Shaping a minibinder against a bacterial GNAT family acetyltransferase

We start with this helical minibinder of 88 residues: GLSLEEKLKLYKENKGILHQIIASYEYVKNEESLERLIRIFKKLYPGNPYVEEFLEFARAAYKKYGDAKKAIGELNKKADEILEEILR

Its target is a bacterial GNAT family acetyltransferase: MIAILPYAEAQFAEVDALWRTVFPEDPPHSHAAVAIPQKLAVQRDLLLVAQEDGHVLGTIMAGYDGHRGWLYKLAVHPKARGCGIAHSLVRSAERALTDLGCTKVNLQVRDTNRDAAAFWAHMGYAVEPRISMGRTL

In silico complex, binder last:
Amino acid sequence: MIAILPYAEAQFAEVDALWRTVFPEDPPHSHAAVAIPQKLAVQRDLLLVAQEDGHVLGTIMAGYDGHRGWLYKLAVHPKARGCGIAHSLVRSAERALTDLGCTKVNLQVRDTNRDAAAFWAHMGYAVEPRISMGRTL
Amino acid sequence: GLSLEEKLKLYKENKGILHQIIASYEYVKNEESLERLIRIFKKLYPGNPYVEEFLEFARAAYKKYGDAKKAIGELNKKADEILEEILR
């Protein structure tokens, strides 16, 4: 039986390995060793892990800044794909955000990742006409 | 004292924490990033004597070697020592 629960420290090695597999080109600040401690220090209950029999099958990271919800780090272990885990992770994150008073959730998809865009469209997310802008501090 | 079951639970929990610290330590580039790492883990695990001991060791190791990568071996050894103490 698959359970989706907040991240536990014993799961670090499996989450790190999962993110290295699913996000091999992530910059250092997005690596588990950096991102996880920073996330736990702010909203520890919003890093969710799908697990079965003590093994990590997937993750999603949610954030709520008081205005919008945000989703990051949706990852499913390659051996566990096709079982609806990604869908369950997204709905769990949305429920957690709704419980905090969130009414709208944003995310970003690389413009070359058509599979991810199709997945999010099936989840009810729509492309919005926005220019994405960032700055490293 | 703690039962064997309680010691094993404490061991597993702190092993995860110490390994997270070691993984984060590999990203330390200077004293500022070291102190940021220390501040974060002190906030996450307040009053945990194993974490406090390990973070002070990590600070001293960085000052000794001047480079996080060079200090990792010593951190792994120290983590093992702390974890063995939990089971005593």
């Amino acid at each position: 039986m698959i359970a989706i629960l907040p991240y536990a420290e014993a799961q670090f090695a499996e989450v790190d390995a999962l993110w290295r597999t699913v996000f091999p080109e992530d910059p250092p600040h997005s690596h588990a060793a950096v991102a996880i401690p920073q996330k736990l220090a702010v909203q520890r209950d919003l890093l969710l892990v799908a697990q079965e029999d003590g093994h990590v099958l997937g993750t999603i990271m949610a954030g709520y800044d008081g205005h919008r919800g945000w989703l990051y780090k949706l990852a499913v272990h390659p051996k566990a794909r096709g079982c609806g885990i990604a869908h369950s992770l997204v709905r769990s994150a949305e429920r957690a955000l709704t419980d905090l008073g969130c009414t709208k959730v944003n995310l970003q998809v690389r413009d070359t990742n058509r599979d991810a865009a199709a997945f999010w469209a099936h989840m009810g997310y729509a492309v919005e006409p926005r220019i994405s802008m960032g700055r490293t501090l | 004292g703690l039962s064997l079951e309680e010691k094993l639970k404490l061991y597993k929990e702190n092993k995860g924490i110490l390994h997270q610290i070691i993984a984060s330590y590999e990203y330390v580039k200077n004293e500022e990033s070291l102190e940021r790492l220390i501040r974060i883990f002190k906030k996450l695990y307040p009053g945990n004597p194993y974490v406090e001991e390990f973070l002070e060791f990590a600070r001293a190791a960085y000052k000794k070697y001047g480079d996080a990568k060079k200090a990792i071996g010593e951190l792994n050894k120290k983590a093992d020592e702390i974890l063995e103490e939990i089971l005593r």

The binder's first helix lies along target Glu9, Phe12 and Ala33 and reaches His31, while its second covers target Pro37, Leu40 and Ala41. All structures here, and every rise or fall in binding, are computed predictions that no measurement has confirmed. Each mutant is compared with the parent sequence, meaning the best design so far.

Q: What happens if we change glutamine 20 to glycine in the binder's first helix?

A: Computed binding goes down sharply. Gln20 hydrogen bonds to target Tyr7 and rests against that ring and Phe12. With glycine, no reliable complex is predicted, probably because it gives up those contacts and loosens the helix.

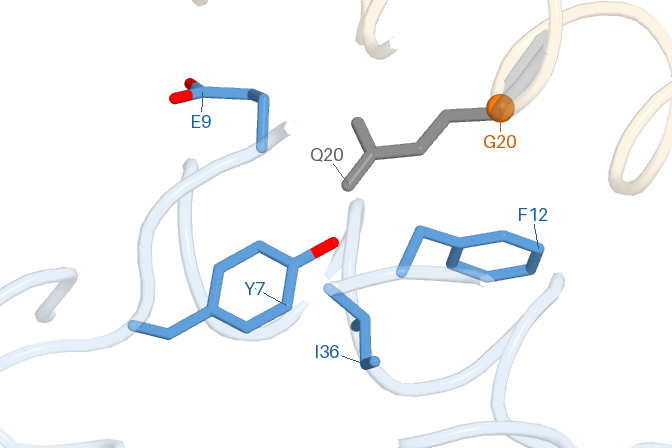
Glutamine 20 to glycine on the parent's pose, with the old side chain gray, the new residue orange, and target Tyr7, Glu9, Phe12 and Ile36 blue. These views use one predicted model apiece and draw its polar contacts as dashes; the text goes by what most predictions agree on, which may be fewer bonds.

Q: What about tyrosine 27 to glycine, farther along that helix?

A: This mutant scores far below the parent sequence. Tyr27 lies among target Pro28, His31, Ala33 and Val34 and hydrogen bonds to His31. Glycine has nothing to cover that patch with, which may be why the binder finds no clear placement.

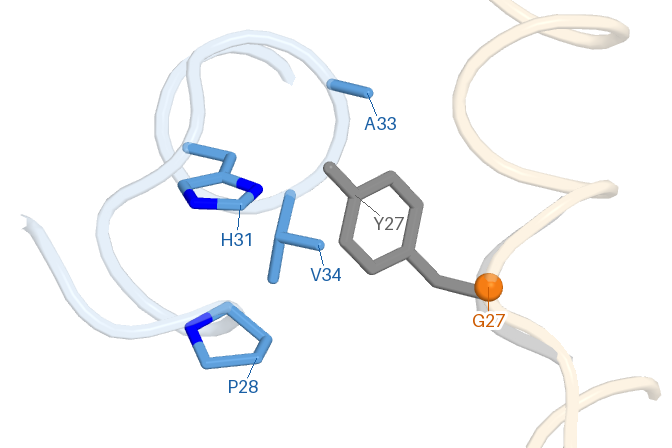
Tyrosine 27 to glycine on the parent's pose, with target Pro28, His31, Ala33 and Val34.

Q: How does serine 24 to alanine fare, between those positions?

A: It is strongly favored by the calculation and becomes the parent sequence. Serine hydrogen bonds to the backbone of target Ala33, whereas alanine only grazes that residue. Plausibly the bond does not repay the cost of stripping water from the hydroxyl, and alanine also suits a helix better.

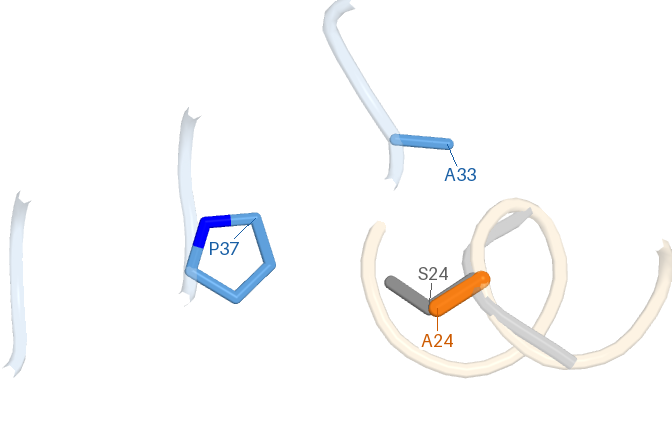
Serine 24 to alanine, beside target Ala33 and Pro37.

Q: Suppose we combine alanine 23 to isoleucine, alanine 24 to glycine and tyrosine 27 to alanine?

A: The mutant ranks far lower, and its docking is uncertain. In the parent, Ala23 meets target Phe12 and Ala33, Ala24 brushes Ala33, and Tyr27 covers the His31 patch. Losing the ring is a likely cause, given the glycine result at 27, but the other mutations may contribute.

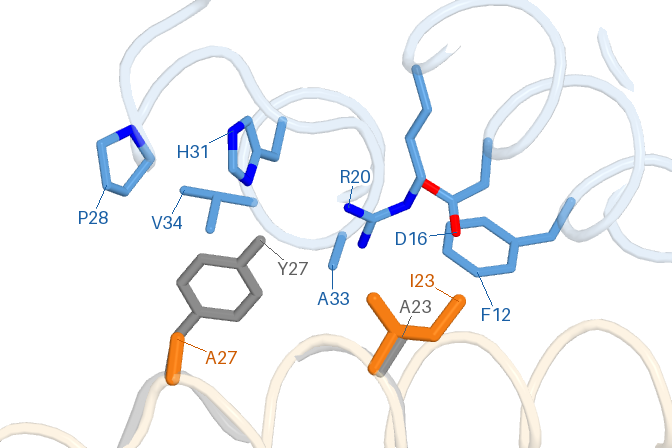
Tyrosine 27 to alanine and alanine 23 to isoleucine on the parent's pose, near target Phe12, Pro28, His31 and Ala33.

Q: On the second helix, what do isoleucine 40 to leucine and leucine 44 to alanine do?

A: Computed binding goes up, and both are carried forward. Binder Leu40 keeps the contact with target Pro37 and adds Gln38. Binder Ala44 also stays against Pro37, giving up target Leu40 and Ala41 but making a backbone hydrogen bond to target Arg44.

Elsewhere, binder Gln20, Ala24 and Lys43 settle against target Pro37, Ala33 and Ala41, respectively, while binder Gln20, Ala23 and Tyr27 lose close packing with target Tyr7, Phe12 and His31. The binder seems to reseat itself, and neither mutation can be credited alone.

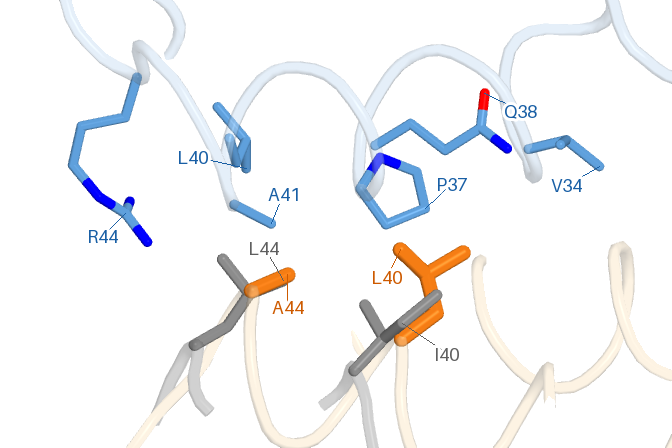
Leucine 44 to alanine and isoleucine 40 to leucine, facing target Pro37, Gln38, Leu40, Ala41 and Arg44.

Q: Back on the first helix, what comes of glutamine 20 to tryptophan?

A: It is predicted to be very harmful. Gln20 now sits among target Phe12, Ala33 and Pro37, still hydrogen bonded to Tyr7. Tryptophan yields no convincing complex, suggesting that its double ring is too bulky for this space.

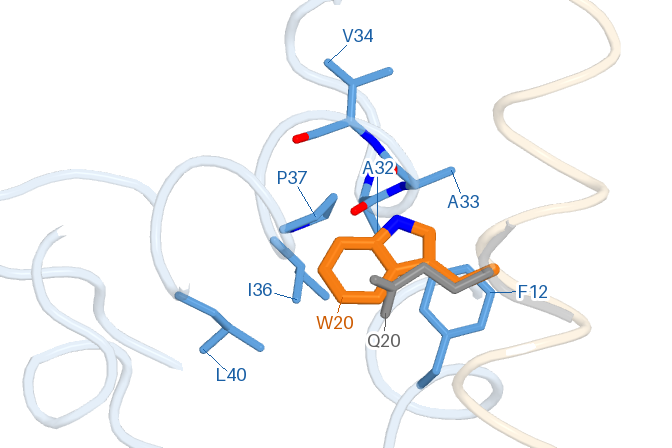
Glutamine 20 to tryptophan on the parent's pose, among target Phe12, Ala33, Ile36 and Pro37.

Q: And alanine 24 to phenylalanine with phenylalanine 41 to leucine?

A: The pair is strongly disfavored by the calculation, with no dependable pose. In the parent, Ala24 touches target Ala33 and Phe41 touches target Pro37. A ring at 24 could push the proteins apart, though losing the ring at 41 may also matter.

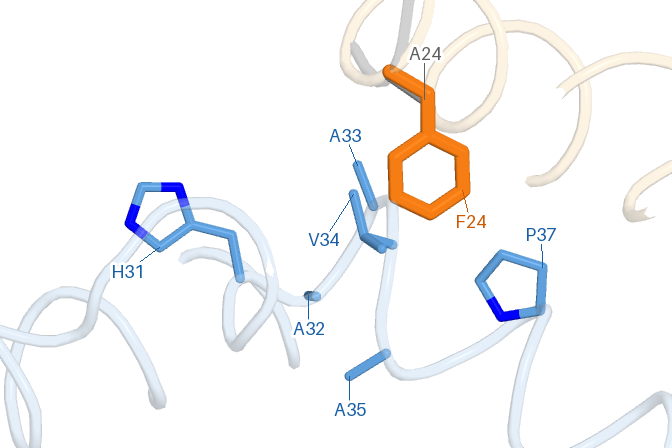
Alanine 24 to phenylalanine on the parent's pose, near target Ala33, Val34 and Pro37.

Q: What if we shorten glutamine 20 to asparagine?

A: This mutant scores above the parent sequence and replaces it. Asn20 stays against target Phe12 but loses the hydrogen bond to Tyr7 and the contacts with Ala33 and Pro37, while binder Ala23 regains Phe12. The contacts alone do not explain the gain. Perhaps a compact amide fits where glycine offers too little and tryptophan too much.

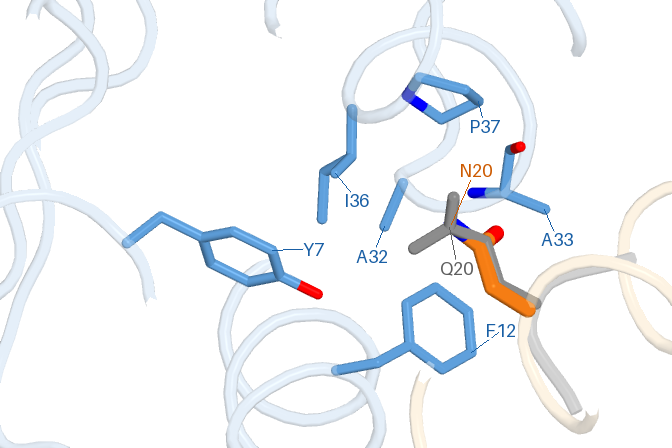
Glutamine 20 to asparagine, with target Tyr7, Phe12, Ala33 and Pro37.

Q: Where do alanine 24 to leucine and leucine 40 to proline take us?

A: Computed binding goes down steeply, and the binder cannot be placed reliably. Leucine adds bulk where Ala24 meets target Ala33. Proline, lacking a backbone amide hydrogen, may distort the second helix where it meets target Pro37 and Gln38. Either could be responsible.

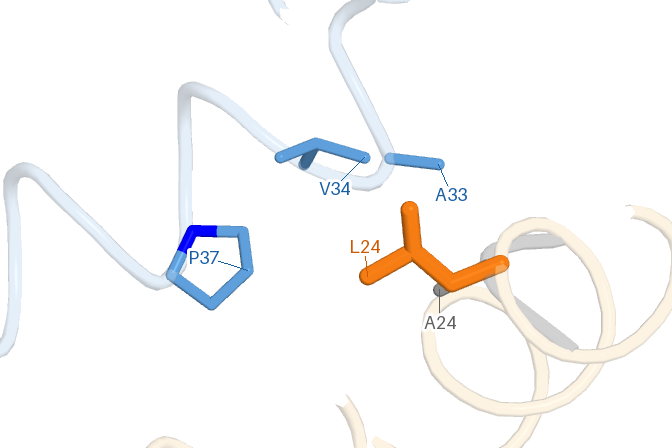
Alanine 24 to leucine on the parent's pose, by target Ala33, Val34 and Pro37.

Q: What does alanine 24 to leucine do on its own?

A: It too ranks far lower, so the proline is not needed for a large loss. Alanine's contact with target Ala33 gives way to an ill-defined complex. The helix probably passes too close to the target here to admit a large side chain.

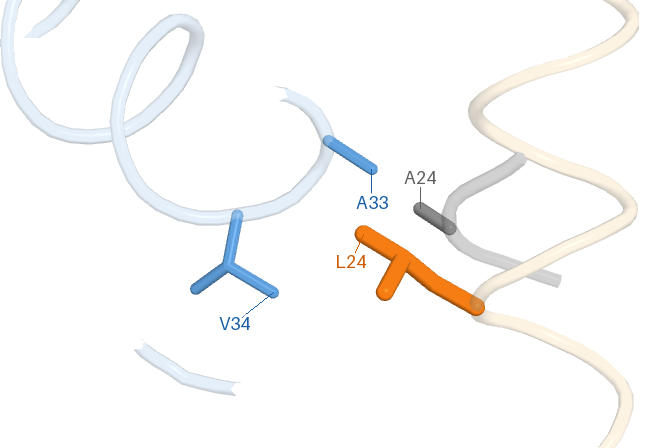
Alanine 24 to leucine, with target Ala33 and Val34.

Q: How about reversing a charge in the fourth helix, lysine 69 to glutamate?

A: Computed binding is essentially unchanged, and the parent keeps lysine. Neither residue makes lasting contact with the target, so the charge is presumably too distant to matter.

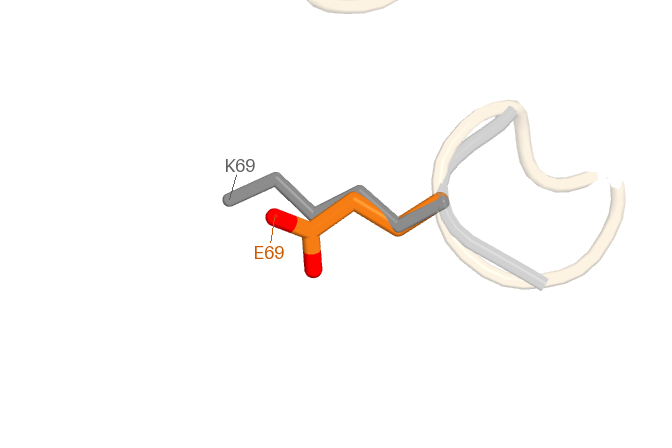
Lysine 69 to glutamate, with no target residue near enough to draw.

Q: And proline 46 to lysine, in the loop after the second helix?

A: It is predicted to be harmless but no real help, and is not kept. Neither side chain engages the target steadily. Binder Ala44 picks up a contact with target Ala41, to no evident effect.

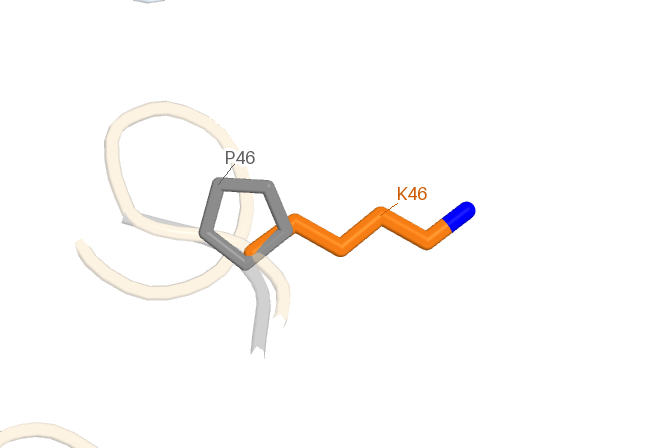
Proline 46 to lysine, with no target residue within drawing range.

Q: What follows from phenylalanine 41 to tryptophan plus tyrosine 45 to tryptophan?

A: The mutant ranks about level with the parent sequence, which stays. Trp41 rests on target Pro37 as phenylalanine does. In the loop, Trp45 keeps tyrosine's contacts with target Glu9 and Leu40, adding Pro37 and a hydrogen bond to Glu9, while binder Lys43 loses target Ala41. This region seems to have room for larger rings without rewarding them.

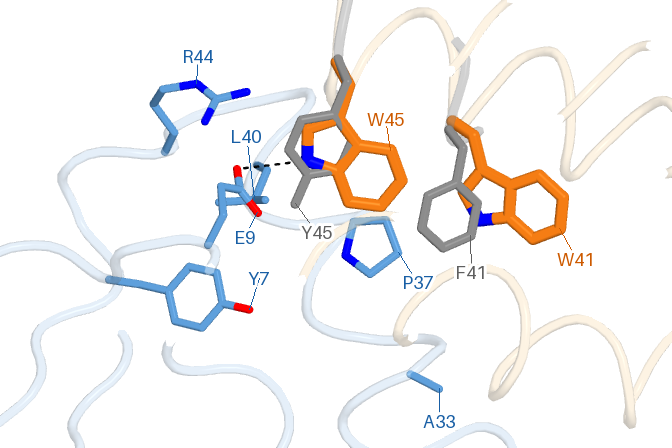
Tyrosine 45 to tryptophan and phenylalanine 41 to tryptophan, around target Glu9, Pro37 and Leu40.

Q: What about isoleucine 17 to valine and histidine 19 to valine in the first helix?

A: Computed binding stays about the same, and neither is adopted. Val17 meets target Glu9 as isoleucine does, and Val19 leans on target Phe12, which histidine only skims. The effects may be small, or they may cancel.

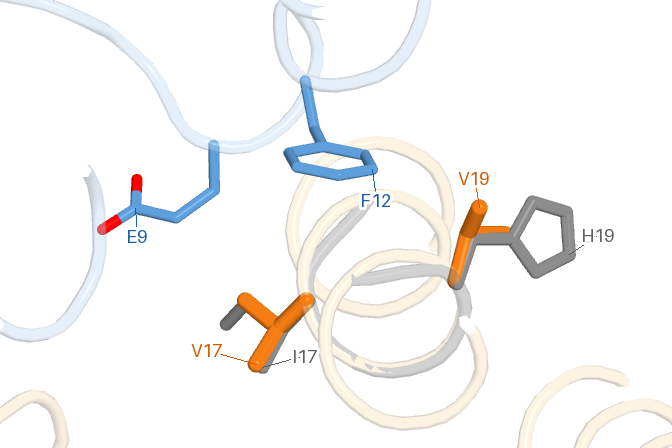
Isoleucine 17 to valine and histidine 19 to valine, beside target Glu9 and Phe12.

Q: Nearby, how do lysine 12 to arginine and glycine 16 to phenylalanine fare?

A: They score far below the parent, leaving the bound arrangement unresolved. Lys12 lightly touches target Ala10, and Gly16 just reaches target Glu9 and Phe12. A ring in place of glycine may collide with that surface, although the arginine is not tested separately.

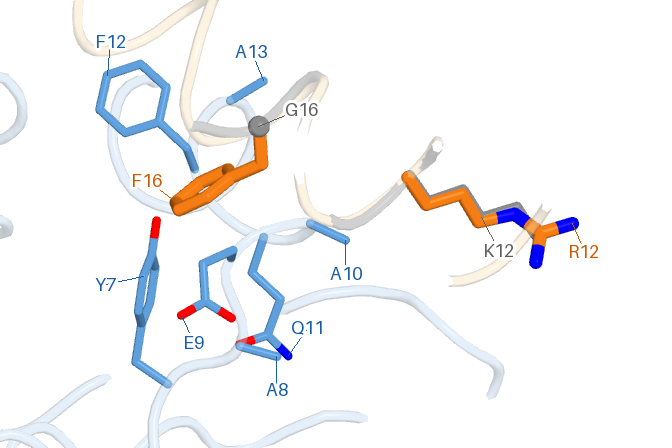
Glycine 16 to phenylalanine and lysine 12 to arginine on the parent's pose, near target Glu9, Ala10 and Phe12.

Q: Suppose we make asparagine 20 to serine, alanine 24 to glutamate and leucine 40 to arginine together?

A: The calculation strongly disfavors this mutant and finds no trustworthy fit. The parent residues meet target Phe12, Ala33, and Pro37 with Gln38, respectively. Burying long, charged side chains on this largely nonpolar surface is probably costly, but the mutations cannot be separated.

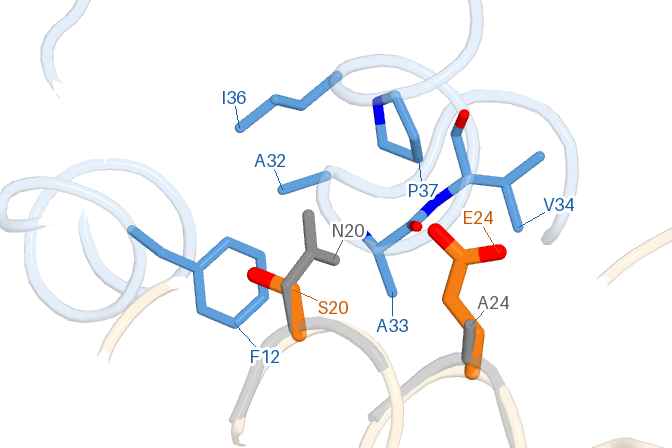
Asparagine 20 to serine and alanine 24 to glutamate on the parent's pose, with target Phe12, Ala33 and Pro37.

Q: What if leucine 40 to arginine is paired with alanine 44 to isoleucine?

A: The pair is predicted to be very harmful, with no settled pose. Both parent residues touch target Pro37, and Ala44 makes the backbone hydrogen bond to target Arg44. Arginine may suit the nonpolar proline ring poorly, or branched isoleucine may block the close approach at 44.

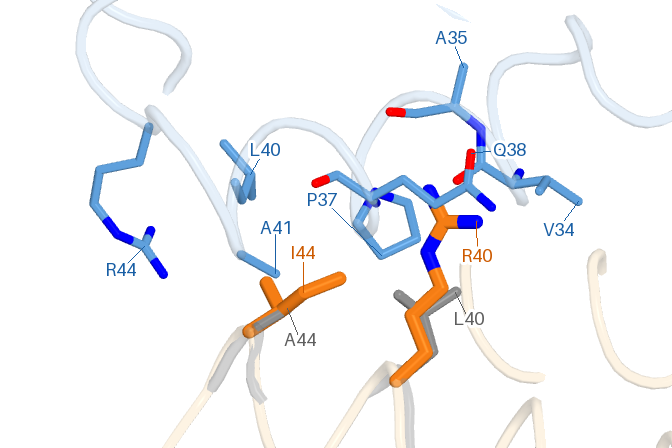
Leucine 40 to arginine and alanine 44 to isoleucine on the parent's pose, facing target Pro37, Gln38, Ala41 and Arg44.

Q: What do we get from leucine 18 to phenylalanine, arginine 36 to lysine and lysine 43 to arginine?

A: The mutant ranks higher, and all three enter the parent sequence. Positions 18, in the first helix, and 36, in the second, have no persistent target contact before or after. Arg43 lies against target Ala41 as lysine does. Binder His19 gains packing against target Phe12 and Ala13, which hints at an indirect adjustment, but the contacts do not reveal which mutation helps.

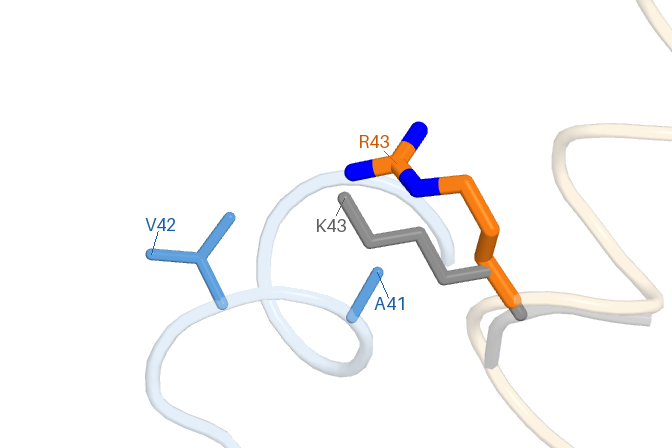
Lysine 43 to arginine, beside target Ala41 and Val42.

Q: How does glutamate 13 to histidine with leucine 40 to tyrosine turn out?

A: Computed binding goes far down, no clear complex emerges, and the parent stands. Glu13, in the first helix, lies against target Glu9, and binder Leu40 against target Pro37 and Gln38. Tyrosine may be too large for leucine's place, though the histidine could share the blame.

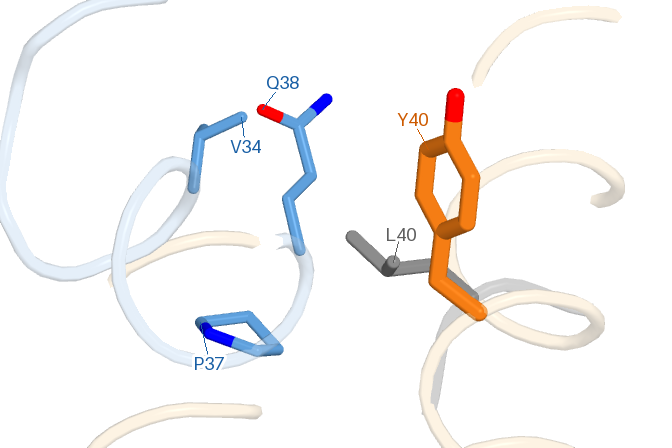
Leucine 40 to tyrosine on the parent's pose, near target Val34, Pro37 and Gln38.

The best design overall is: GLSLEEKLKLYKENKGIFHNIIAAYEYVKNEESLEKLIRLFKRAYPGNPYVEEFLEFARAAYKKYGDAKKAIGELNKKADEILEEILR

It carries leucine 18 to phenylalanine, glutamine 20 to asparagine, serine 24 to alanine, arginine 36 to lysine, isoleucine 40 to leucine, lysine 43 to arginine and leucine 44 to alanine. Its computed binding ranks far above that of the start, and its interface is predicted with confidence.

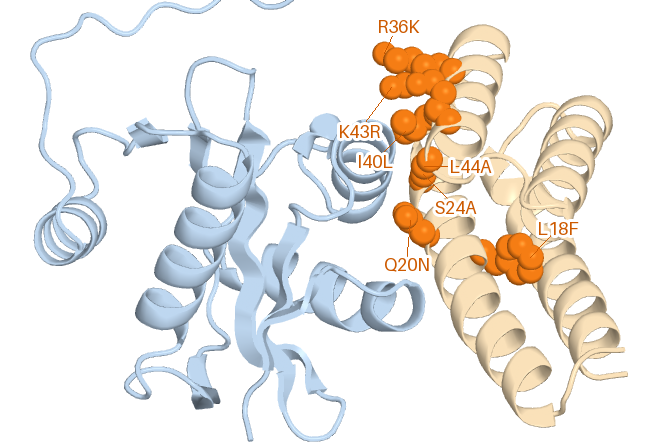
The whole final complex, with the target pale blue, the binder pale orange, and side chains that differ from the start as orange spheres.

On the binder's first helix, the predictions favor a close fit. Target Phe12 is met by His19, Ala23 and a compact amide at 20, where asparagine outranks glutamine. Target Ala33 is best faced by a small nonpolar alanine at 24, and the Pro28, His31 and Val34 patch by a tyrosine at 27, which offers both a ring and a hydrogen bond.

Around target Pro37, they favor binder leucine 40 together with alanine 44, alongside an aromatic residue at 41. Binder Arg43 covers target Ala41, and an aromatic residue at 45 joins binder Glu13 and Ile17 around target Glu9.

The calculations argue most clearly against glycine at binder positions 20 or 27, tryptophan at 20 and leucine at 24. Other replacements for alanine 24, a ring at 16, isoleucine at 44, and proline, arginine or tyrosine at 40 are also suspect, though apart from the original serine 24 they appear only in combinations. Fit seems to count for more than hydrogen bonds alone, since predicted binding improves at both 20 and 24 when one is given up.